This target is a rhodanese-like domain-containing protein from Verrucomicrobiales, and the sequence shown may be one domain of it. Rhodanese-like domains are widespread, and many carry a catalytic cysteine in the loop that cradles their active site. The binder is an 80-residue minibinder whose contacts come mainly from its first and last helices.

Target sequence: MKIIALLLSPLLVTLPVKAEPGKTKTGAIVHLNAREAAQLLIDKDEKKRPLIIDIRTSAEFREGHLEGARQIDFLEDDFSAKIRKLDRTRAYLIHCRSGGRSSHSLALWKKLGFKKVYHLDGGILAWEKARQPVIISKPR

Starting binder sequence: DLLFRRVLKGFFGIAEEVRKRLERKKGGNYTLEDVRKEVEKDPELQEKLKKQWKKVLGPDANESIEELIEILVQLVDIMF

Here is the predicted structure of the unmutated complex.
């Protein structure tokens, strides 16, 4: 079985979905550091403010999350279906804990033709390191 | 794609347990080598990895523990 070689190769960090020729525009992904993301979220022009999608697990979300974030778990089978239901004309800021899961999700956002997707590089860890605020939902 | 996420989902609990142990011991400054050593010294974690791998890949999955540890180390890097 060559599954291990596939998982341990550079392909583990590459997106499995290849961009197909089609009607979907490319280049909608914008990478932001924590400071840039924080500034965008408080922009005076409300139309520039993205909706926050936290793709971590529910347990991670309950331990602390960005104010206003909606949680959609990357590891659950219904992840792709939930992303497909989002309004593609809106801007989104997506993140996970460290950026790994959210980076792997980018192929789906591109394939579905989202107008603008901001990626928070370094995830909520970078956000906290930059001393940005986190809302704590615990205890239940 | 699906296999990748299934492996991530299947190992997430074990990876999180290792991360939490290392954060207690070393704070946020642990390395991926620390992750490897933590699993290599703990037979109970190794048995959990073997069991979980068979749940993800099926009962005929027989990759070595060294291979499974490397997968876990890579997943910790991606996840945390």
């Amino acid at each position: 079985m060559k599954i291990i070689a596939l998982l341990l190769s550079p392909l583990l960090v590459t997106l499995p979905v290849k961009a197909e020729p089609g009607k979907t525009k490319t280049g909608a992904i914008v990478h932001l550091n924590a400071r840039e993301a924080a500034q965008l979220l408080i922009d005076k022009d409300e139309k520039k403010r993205p909706l926050i999608i936290d793709i971590r697990t529910s347990a991670e979300f309950r331990e602390g999350h960005l104010e206003g974030a909606r949680q959609i778990d990357f590891l659950e089978d219904d992840f792709s279906a939930k992303i497909r239901k989002l309004d593609r004309t809106r801007a989104y800021l997506i993140h996970c804990r460290s950026g790994g899961r959210s980076s792997h999700s980018l192929a789906l956002w591109k394939k579905l033709g989202f107008k603008k997707v901001y990626h928070l590089d370094g995830g909520i860890l970078a956000w906290e390191k930059a001393r940005q605020p986190v809302i704590i939902s615990k205890p239940r | 794609d699906l296999l990748f996420r299934r492996v991530l989902k299947g190992f997430f609990g074990i990876a999180e347990e290792v991360r939490k142990r290392l954060e207690r011991k070393k704070g946020g400054n642990y390395t991926l080598e620390d992750v490897r050593k933590e699993v290599e010294k703990d037979p109970e974690l190794q048995e959990k990895l073997k069991k979980q791998w068979k749940k993800v890949l099926g009962p005929d999955a027989n990759e070595s523990i060294e291979e499974l540890i490397e997968i876990l180390v890579q997943l910790v890097d991606i996840m945390f």

The site brings together several pieces of the target. One is a greasy N-terminal helix, with I3, I4, L7 and L8 exposed to the binder. Next to it runs the stretch F74, L75, E76 and D77, which offers two hydrophobic side chains and then two acids. The third piece is R97 and S98 in a loop, followed by G100, R101 and H104 on a helix. T57 and E60 lie at the edge.

In the starting design, binder helix 1 covers the 74–77 stretch and reaches H104, W53 on helix 3 sits against I3 and L7, and helix 4 runs from I4 to R101. The binder's last residue, F80, meets R97. Every structure here, and every gain or loss in binding, is a computer prediction, not a laboratory result. Each step is compared with the best design so far, called the reference.

## Step 1: F12Y/M79L

Checked F12Y/M79L in silico; the pair looks like a binder upgrade, and both substitutions enter the reference. Binder residue 12 is on helix 1, where F12 packs against target T57 and L75; Y12 keeps L75 but loses T57. Residue 79, near the end of helix 4, touches L75 and R101 as methionine and only R101 as leucine. F4 of the binder gains F74. The direct contacts shrink slightly, so they don't explain the gain, and the two substitutions share the credit.

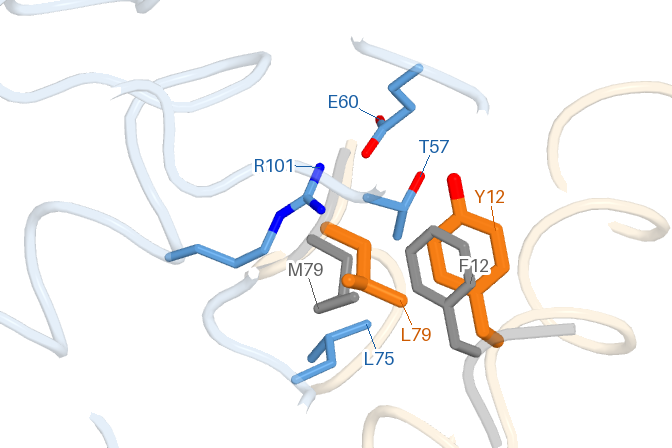
Close-up of F12Y/M79L, with the old side chains in gray, the new ones in orange and target residues T57, E60, L75 and R101 in blue. Throughout, dashed lines are the polar contacts of just the one model drawn; the text follows the consensus of the predictions, so the two can differ.

## Step 2: L8Q

Judged against the reference, the L8Q variant's predicted hold on the target is far looser, and L8 stays. This binder residue is in the middle of helix 1, where the leucine rests on target F74 and L75. With glutamine there, the model no longer settles on a placement for the binder, so there are no new contacts to compare. The likely reason is polarity: an uncharged polar side chain is a poor partner for two hydrophobic ones.

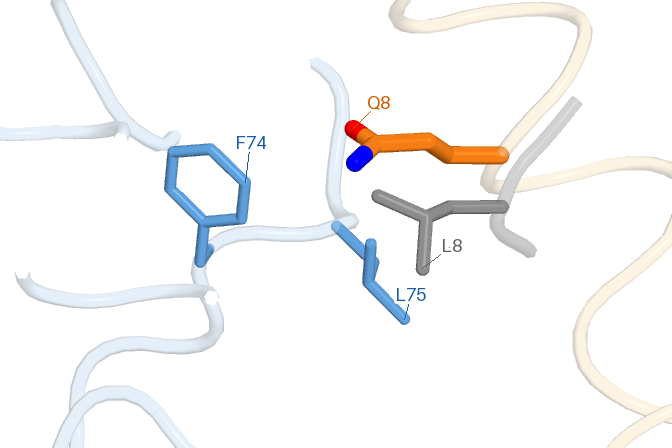
Close-up of L8Q with target residues F74 and L75.

## Step 3: K9R

Given K9R, the model would expect binding that is essentially unaltered, and the reference keeps K9. On helix 1 of the binder, K9 packs on target L75 and forms a salt bridge with E76. R9 still packs on L75, adds a hydrogen bond to that residue's backbone, and pairs with D77 instead of E76. Both side chains are long and positively charged, which probably explains why one acid can stand in for the other.

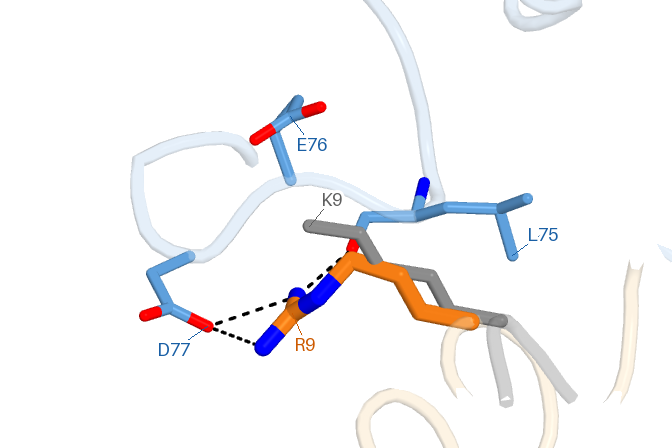
Close-up of K9R with target residues L75, E76 and D77.

## Step 4: E63F/I78N/L79Y

What E63F/I78N/L79Y does to predicted binding is leave it about as it was, and none of the three is carried forward. Residue 63, in the loop before binder helix 4, touches target I4 as either glutamate or phenylalanine. On helix 4, I78 packs on R101 and H104, while N78 merely grazes G100. Y79 reaches G100 and H104 and forms a backbone hydrogen bond to R101. What asparagine gives up, the larger tyrosine may partly recover, though the three effects can't be separated.

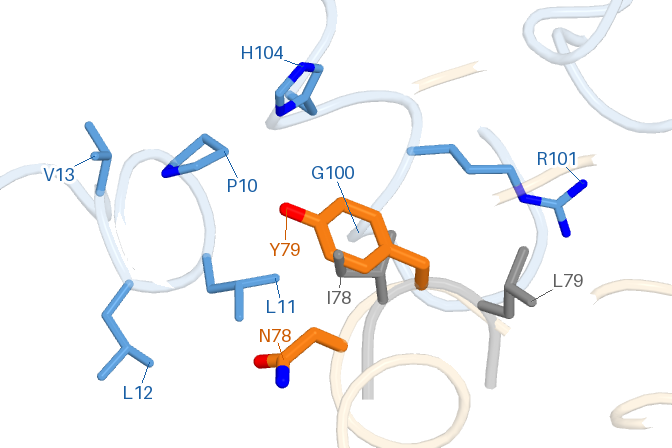
Close-up of I78N/L79Y with target residues P10, L11, L12, V13, G100, R101 and H104.

## Step 5: I71V/L79M/F80L

Checked I71V/L79M/F80L in silico; it looks like a wash, and the reference is unchanged. On binder helix 4, V71 touches target I4 and L8 where I71 touches I4 alone, and M79 spreads over G100, R101 and H104. At the C-terminus, L80 keeps the backbone hydrogen bond to R97 but loses the packing that F80 has there. Elsewhere, F4 loses F74 and I78 loses R101 and H104. These gains and losses may simply offset one another.

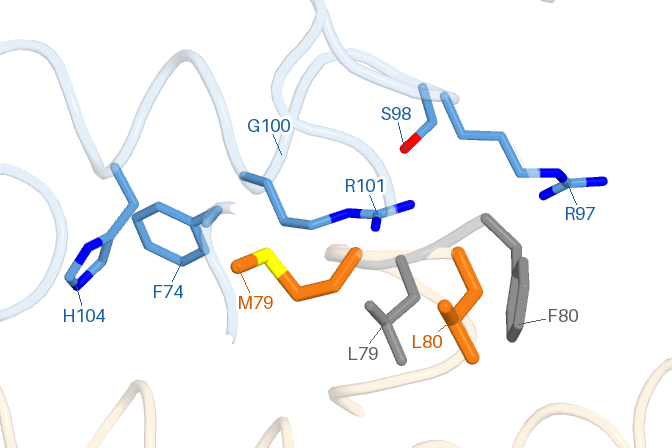
Close-up of L79M/F80L with target residues F74, R97, S98, G100, R101 and H104.

## Step 6: F80L

Judged against the reference, the F80L variant's predicted hold on the target is firmer, and L80 is carried forward. This is the binder's last residue, next to the target's 97–98 loop. F80 packs on R97 and hydrogen-bonds to it through its own backbone; L80 gives up the packing but extends its backbone hydrogen bonds to both R97 and S98. The aromatic ring therefore seems dispensable here. Because the same substitution came out level alongside I71V and L79M, that pair probably carried a cost in step 5.

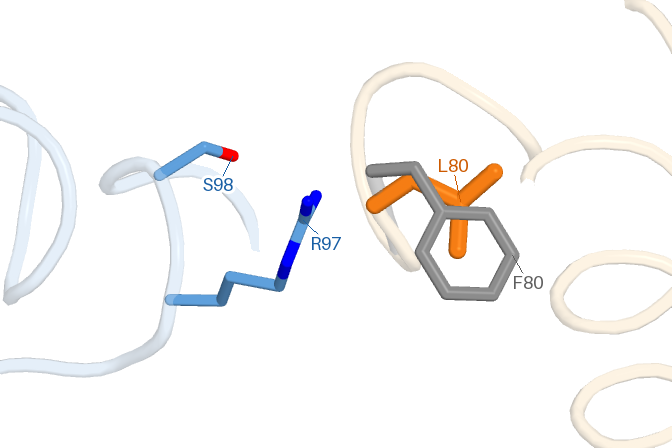
Close-up of F80L with target residues R97 and S98.

## Step 7: Q74M

Given Q74M, the model would expect binding that is diminished, and Q74 stays. This binder residue is on helix 4, facing the target's N-terminal helix. Q74 packs on L8, but M74 only skims L7. Farther away, binder R5 loses its hydrogen bonds to the backbone of E76 and to S80, and L2 loses D77. Methionine's hydrophobic character ought to suit this greasy helix, so the loss probably reflects a poor fit in this particular context.

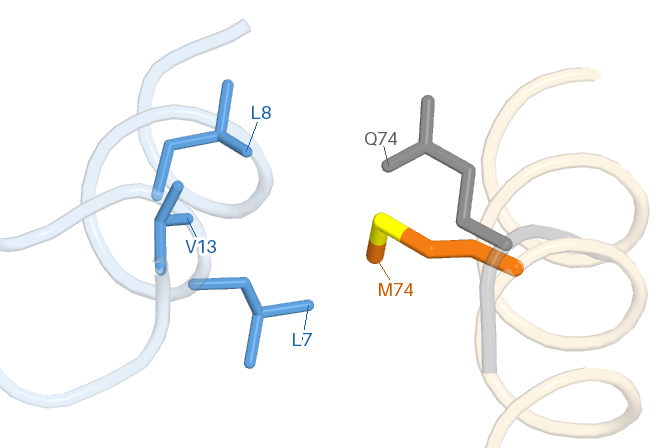
Close-up of Q74M with target residues L7, L8 and V13.

## Step 8: F4I

What F4I does to predicted binding is weaken it, so F4 remains in the reference. Near the start of binder helix 1, F4 packs on target H104. I4 loses that contact and makes only marginal ones with L7 and L12. Binder R6 also loses its salt bridge with D77, and Y12 its hydrogen bond to E60. Isoleucine is smaller and has no aromatic ring to set against the histidine, which plausibly accounts for the loss.

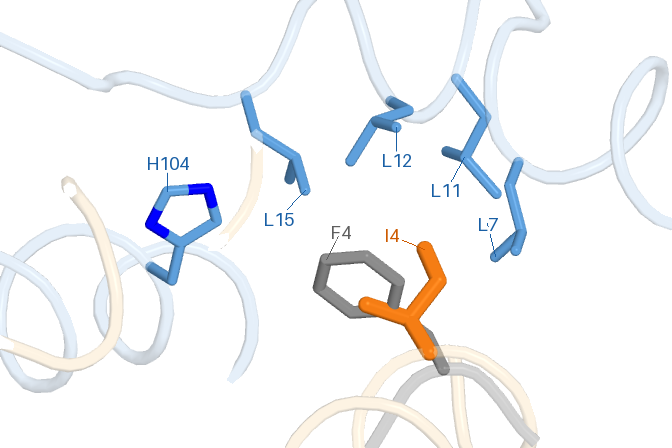
Close-up of F4I with target residues L7, L11, L12, L15 and H104.

## Step 9: L75A

Checked L75A in silico; it looks like a binder upgrade, and A75 joins the reference. This residue is on binder helix 4 but has no lasting contact with the target as either leucine or alanine. The changes appear in its neighbors: I78 gains G100, and L79 gains L75 and R101. At the other edge, R19 and E23 lose their contacts with R97. Any benefit must be indirect, and the contacts don't show how the smaller side chain brings it about.

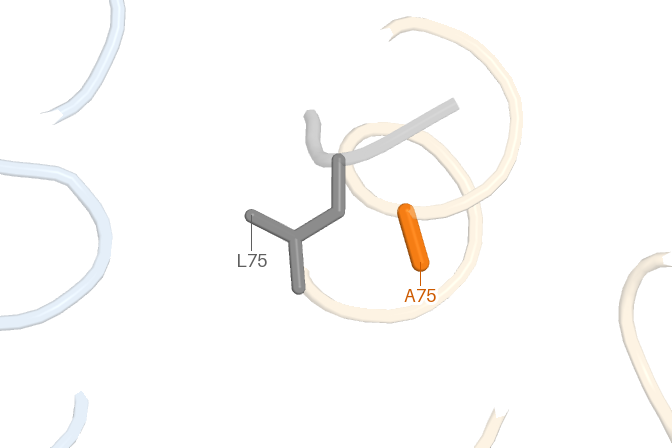
Close-up of L75A, where no target residue is close enough to be drawn.

## Step 10: G10A/I71V/Q74M

Judged against the reference, the G10A/I71V/Q74M variant's predicted hold on the target is firmer, and all three substitutions are carried forward. Residue 10, on binder helix 1, has no steady target contact before or after. On helix 4, V71 only brushes I4 and L8, where I71 packs on I4 and L7. M74 now packs on L8, as Q74 does, and W53 gains I4. Alanine generally favors helix more than glycine does, which may help, but no single substitution can claim the gain. Q74M lost ground alone in step 7, so its value appears to depend on its surroundings.

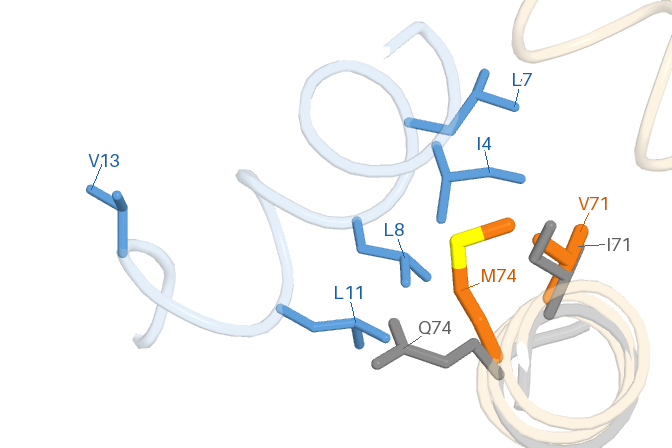
Close-up of I71V/Q74M with target residues I4, L7, L8, L11 and V13.

## Step 11: L2S/L3F/R19F

Given L2S/L3F/R19F, the model would expect binding that is diminished, and the reference is unchanged. All three residues are on binder helix 1. S2 loses the packing of L2 on target D77, while F3 keeps the contacts of L3 with I3 and L7. F19 packs on R97, replacing an arginine that sits close to that like-charged residue. Removing the charge clash doesn't rescue the variant. R5 also loses E76 and R6 loses D77, which may matter more, but the cause isn't isolated.

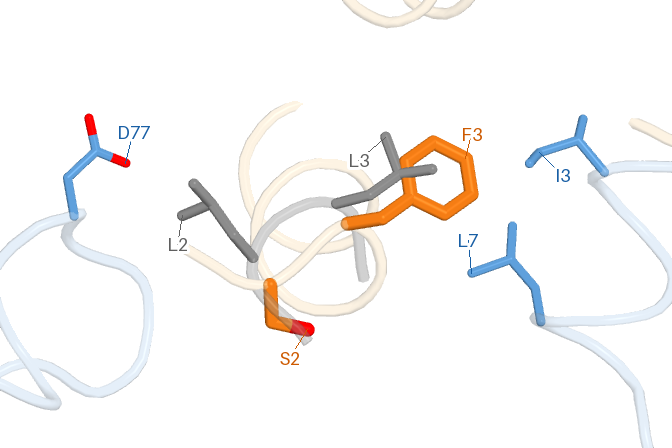
Close-up of L2S/L3F with target residues I3, L7 and D77.

## Step 12: L79F

What L79F does to predicted binding is weaken it severely, and L79 stays. Near the end of binder helix 4, L79 packs on target L75 and R101 and forms a backbone hydrogen bond to R101. F79 keeps both packing contacts but loses the hydrogen bond, while L80 loses its packing on R97. Those changes look modest beside so large a drop, and the contacts alone don't account for it.

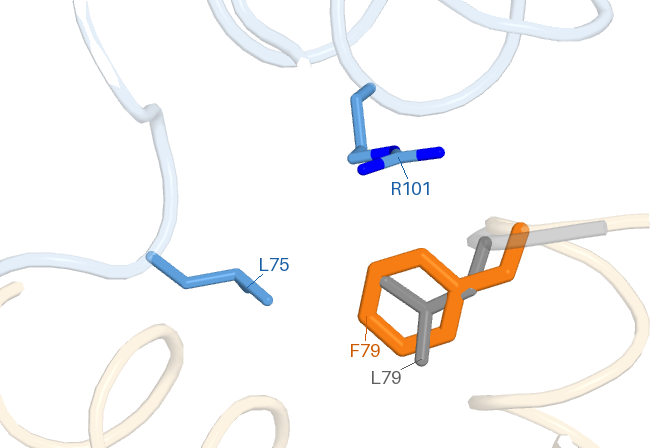
Close-up of L79F with target residues L75 and R101.

## Step 13: K20R/W53S/L79F

Checked K20R/W53S/L79F in silico; it looks like a severe binder downgrade, and nothing is carried forward. Residue 20, on binder helix 1, has no steady target contact as lysine or arginine. On helix 3, W53 packs on I3, I4 and L7, and S53 touches none of them. F79 packs on G100 and R101 and this time keeps its backbone hydrogen bond to R101. Swapping a large aromatic for a small polar residue probably hurts against this greasy helix, but L79F alone already brought a drop of this kind, so the share due to W53S is unknown.

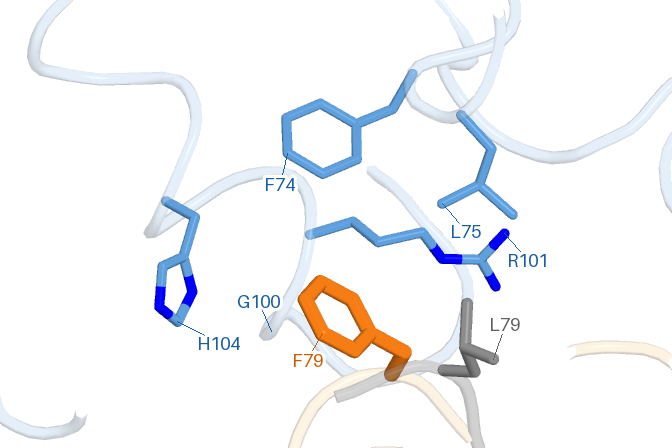
Close-up of L79F with target residues F74, L75, G100, R101 and H104.

## Step 14: E63D

Judged against the reference, the E63D variant's predicted hold on the target is neither firmer nor looser, and E63 stays. In the loop before binder helix 4, both side chains pack on target I4. D63 adds a salt bridge with K2, while W53 loses its contact with I3. Both residues are acidic, so little changes chemically, and the new charge pair may be offset by the lost packing.

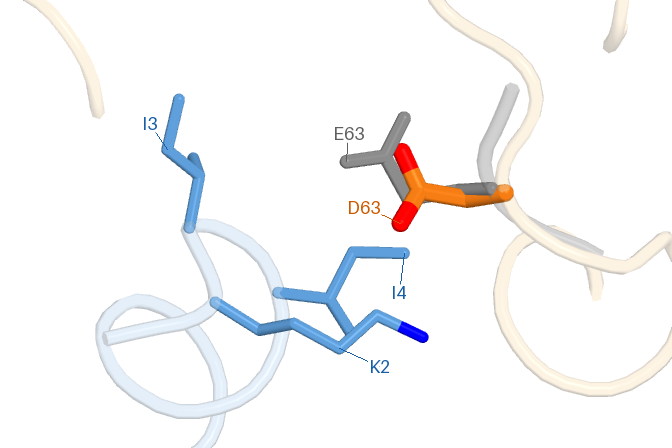
Close-up of E63D with target residues K2, I3 and I4.

## Step 15: R5F/I78M

Given R5F/I78M, the model would expect binding that is greatly diminished, and both original residues stay. On binder helix 1, the side chain of R5 hydrogen-bonds to the backbone of target F74 and E76 while packing on F74. On helix 4, I78 packs on G100, R101 and H104. The variant has no reliable placement, so its contacts can't be read. Phenylalanine can't form arginine's side-chain hydrogen bonds, a likely part of the problem, but the pair isn't separated.

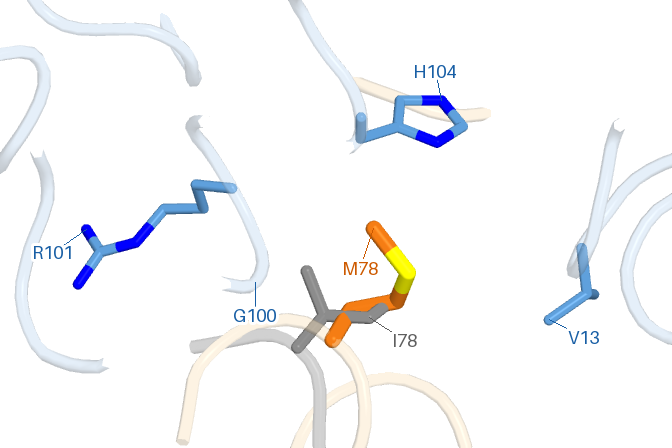
Close-up of I78M with target residues V13, G100, R101 and H104.

## Step 16: L3M/R5D

What L3M/R5D does to predicted binding is weaken it severely, and neither substitution is kept. Both residues are on binder helix 1: L3 packs on target I3 and L7, and R5 holds the backbone of F74 and E76. Again the model finds no dependable pose. Aspartate reverses the charge at position 5, close to the acids E76 and D77, so repulsion is a plausible contributor. What L3M adds can't be told.

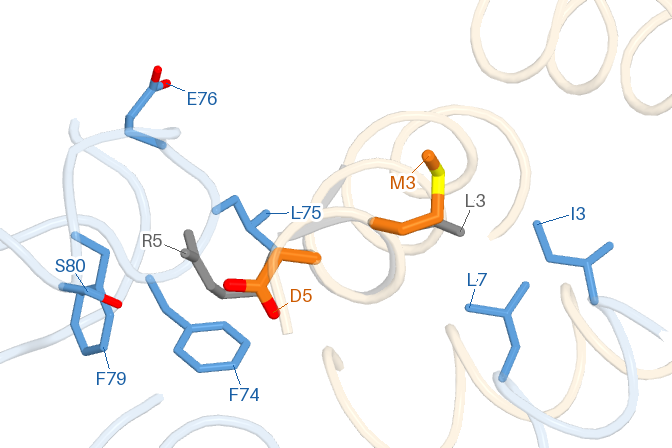
Close-up of L3M/R5D, with the variant laid onto the earlier design's pose, and target residues I3, L7, F74, L75, E76, F79 and S80.

## Step 17: V71L/L79A

Checked V71L/L79A in silico; it looks like a binder downgrade, and the reference is unchanged. Both residues are on binder helix 4. L71 packs on target I4, L7 and L8, which V71 barely reaches. A79 keeps R101, including the backbone hydrogen bond, but loses L75. W53 also loses I3, and I78 loses its packing on R101. Alanine is probably too small to cover L75, and the extra contacts of L71 don't make up the difference.

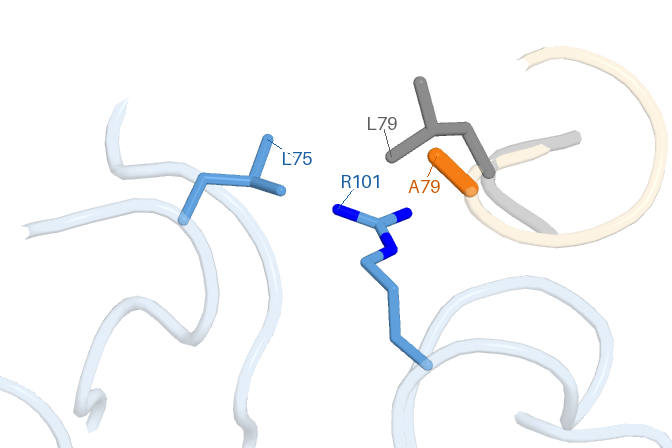
Close-up of L79A with target residues L75 and R101.

## Step 18: Y12G/E63L/L79N

Judged against the reference, the Y12G/E63L/L79N variant's predicted hold on the target is far looser, and none of it is kept. Y12 on binder helix 1 packs on target T57 and L75, E63 in the loop packs on I4, and L79 on helix 4 packs on L75 and R101. The variant's placement is too uncertain to compare contacts. Glycine has no side chain to cover L75 and asparagine is polar, so lost hydrophobic cover is a reasonable inference, with the blame undivided.

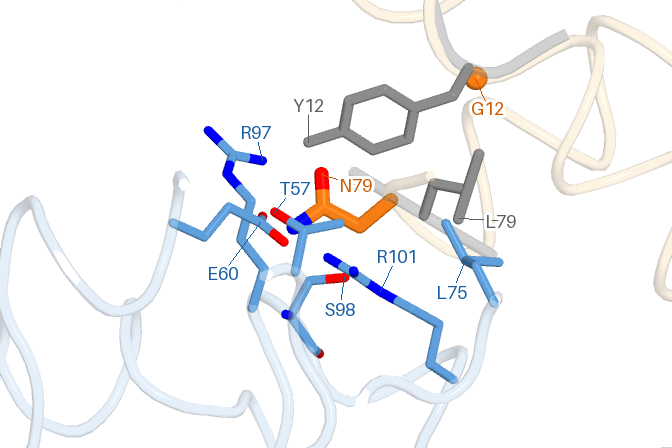
Close-up of Y12G/L79N, with the variant laid onto the earlier design's pose, and target residues T57, E60, L75, R97, S98 and R101.

## Step 19: R5K

Given R5K, the model would expect binding that is diminished, and R5 stays. On binder helix 1, K5 still packs on target F74 and hydrogen-bonds to its backbone, but the second hydrogen bond, to the backbone of E76, is gone. Nearby, L2 and R6 both lose D77. The positive charge is preserved, so charge alone doesn't seem to be enough; arginine's larger hydrogen-bonding group probably matters.

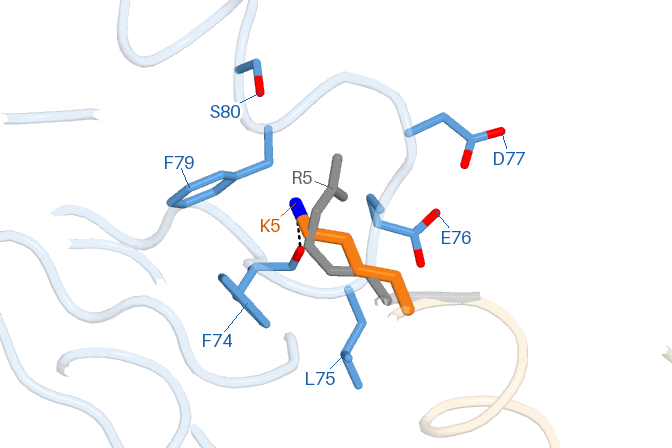
Close-up of R5K with target residues F74, L75, E76, D77, F79 and S80.

## The best design

The best design is the reference left by step 10. It differs from the start by G10A, F12Y, I71V, Q74M, L75A, M79L and F80L, and its predicted binding is far better than that of the starting design.

Final binder sequence: DLLFRRVLKAFYGIAEEVRKRLERKKGGNYTLEDVRKEVEKDPELQEKLKKQWKKVLGPDANESIEELIEVLVMAVDILL

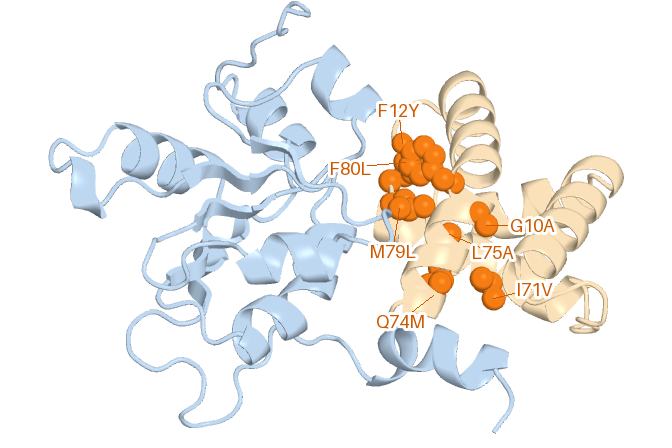
The whole final complex, with the target in pale blue, the binder in pale orange and the side chains that differ from the start as orange spheres.

## What this target wants from a binder

The predictions favor a binder whose first helix lays hydrophobic side chains over the target's N-terminal helix and the F74–L75 patch. Position 8 should stay leucine, since glutamine alone is very costly. Position 4 favors phenylalanine, near H104, over isoleucine. Leucine at position 3 and tyrosine at 12 fit the same picture, but they were varied only in combinations.

Among these greasy contacts, the 74–77 stretch also wants positive charge. Arginine at position 5 is favored: lysine alone is worse, and phenylalanine and aspartate each appear in badly failing pairs. Position 9 is more forgiving, with lysine and arginine about equal.

On the last helix, leucine is the favored residue at position 79, against L75 and R101. Phenylalanine alone is far worse there, although tyrosine came out level within an earlier triple, so size isn't the whole story. Position 80 favors leucine over phenylalanine, with backbone hydrogen bonding to the R97 loop retained. Position 75 favors alanine over leucine despite touching nothing. Methionine at 74 helps only in the company of other changes, and position 63 tolerates aspartate as well as glutamate. W53 makes broad contact with I3, I4 and L7 and seems worth keeping, though its loss was never tested alone.

The main things to avoid are a polar residue at position 8, a lost or reversed charge at position 5, and the assumption that a bulkier side chain or a longer list of contacts means tighter binding. Several variants here gain contacts and are still predicted to bind no better, or worse.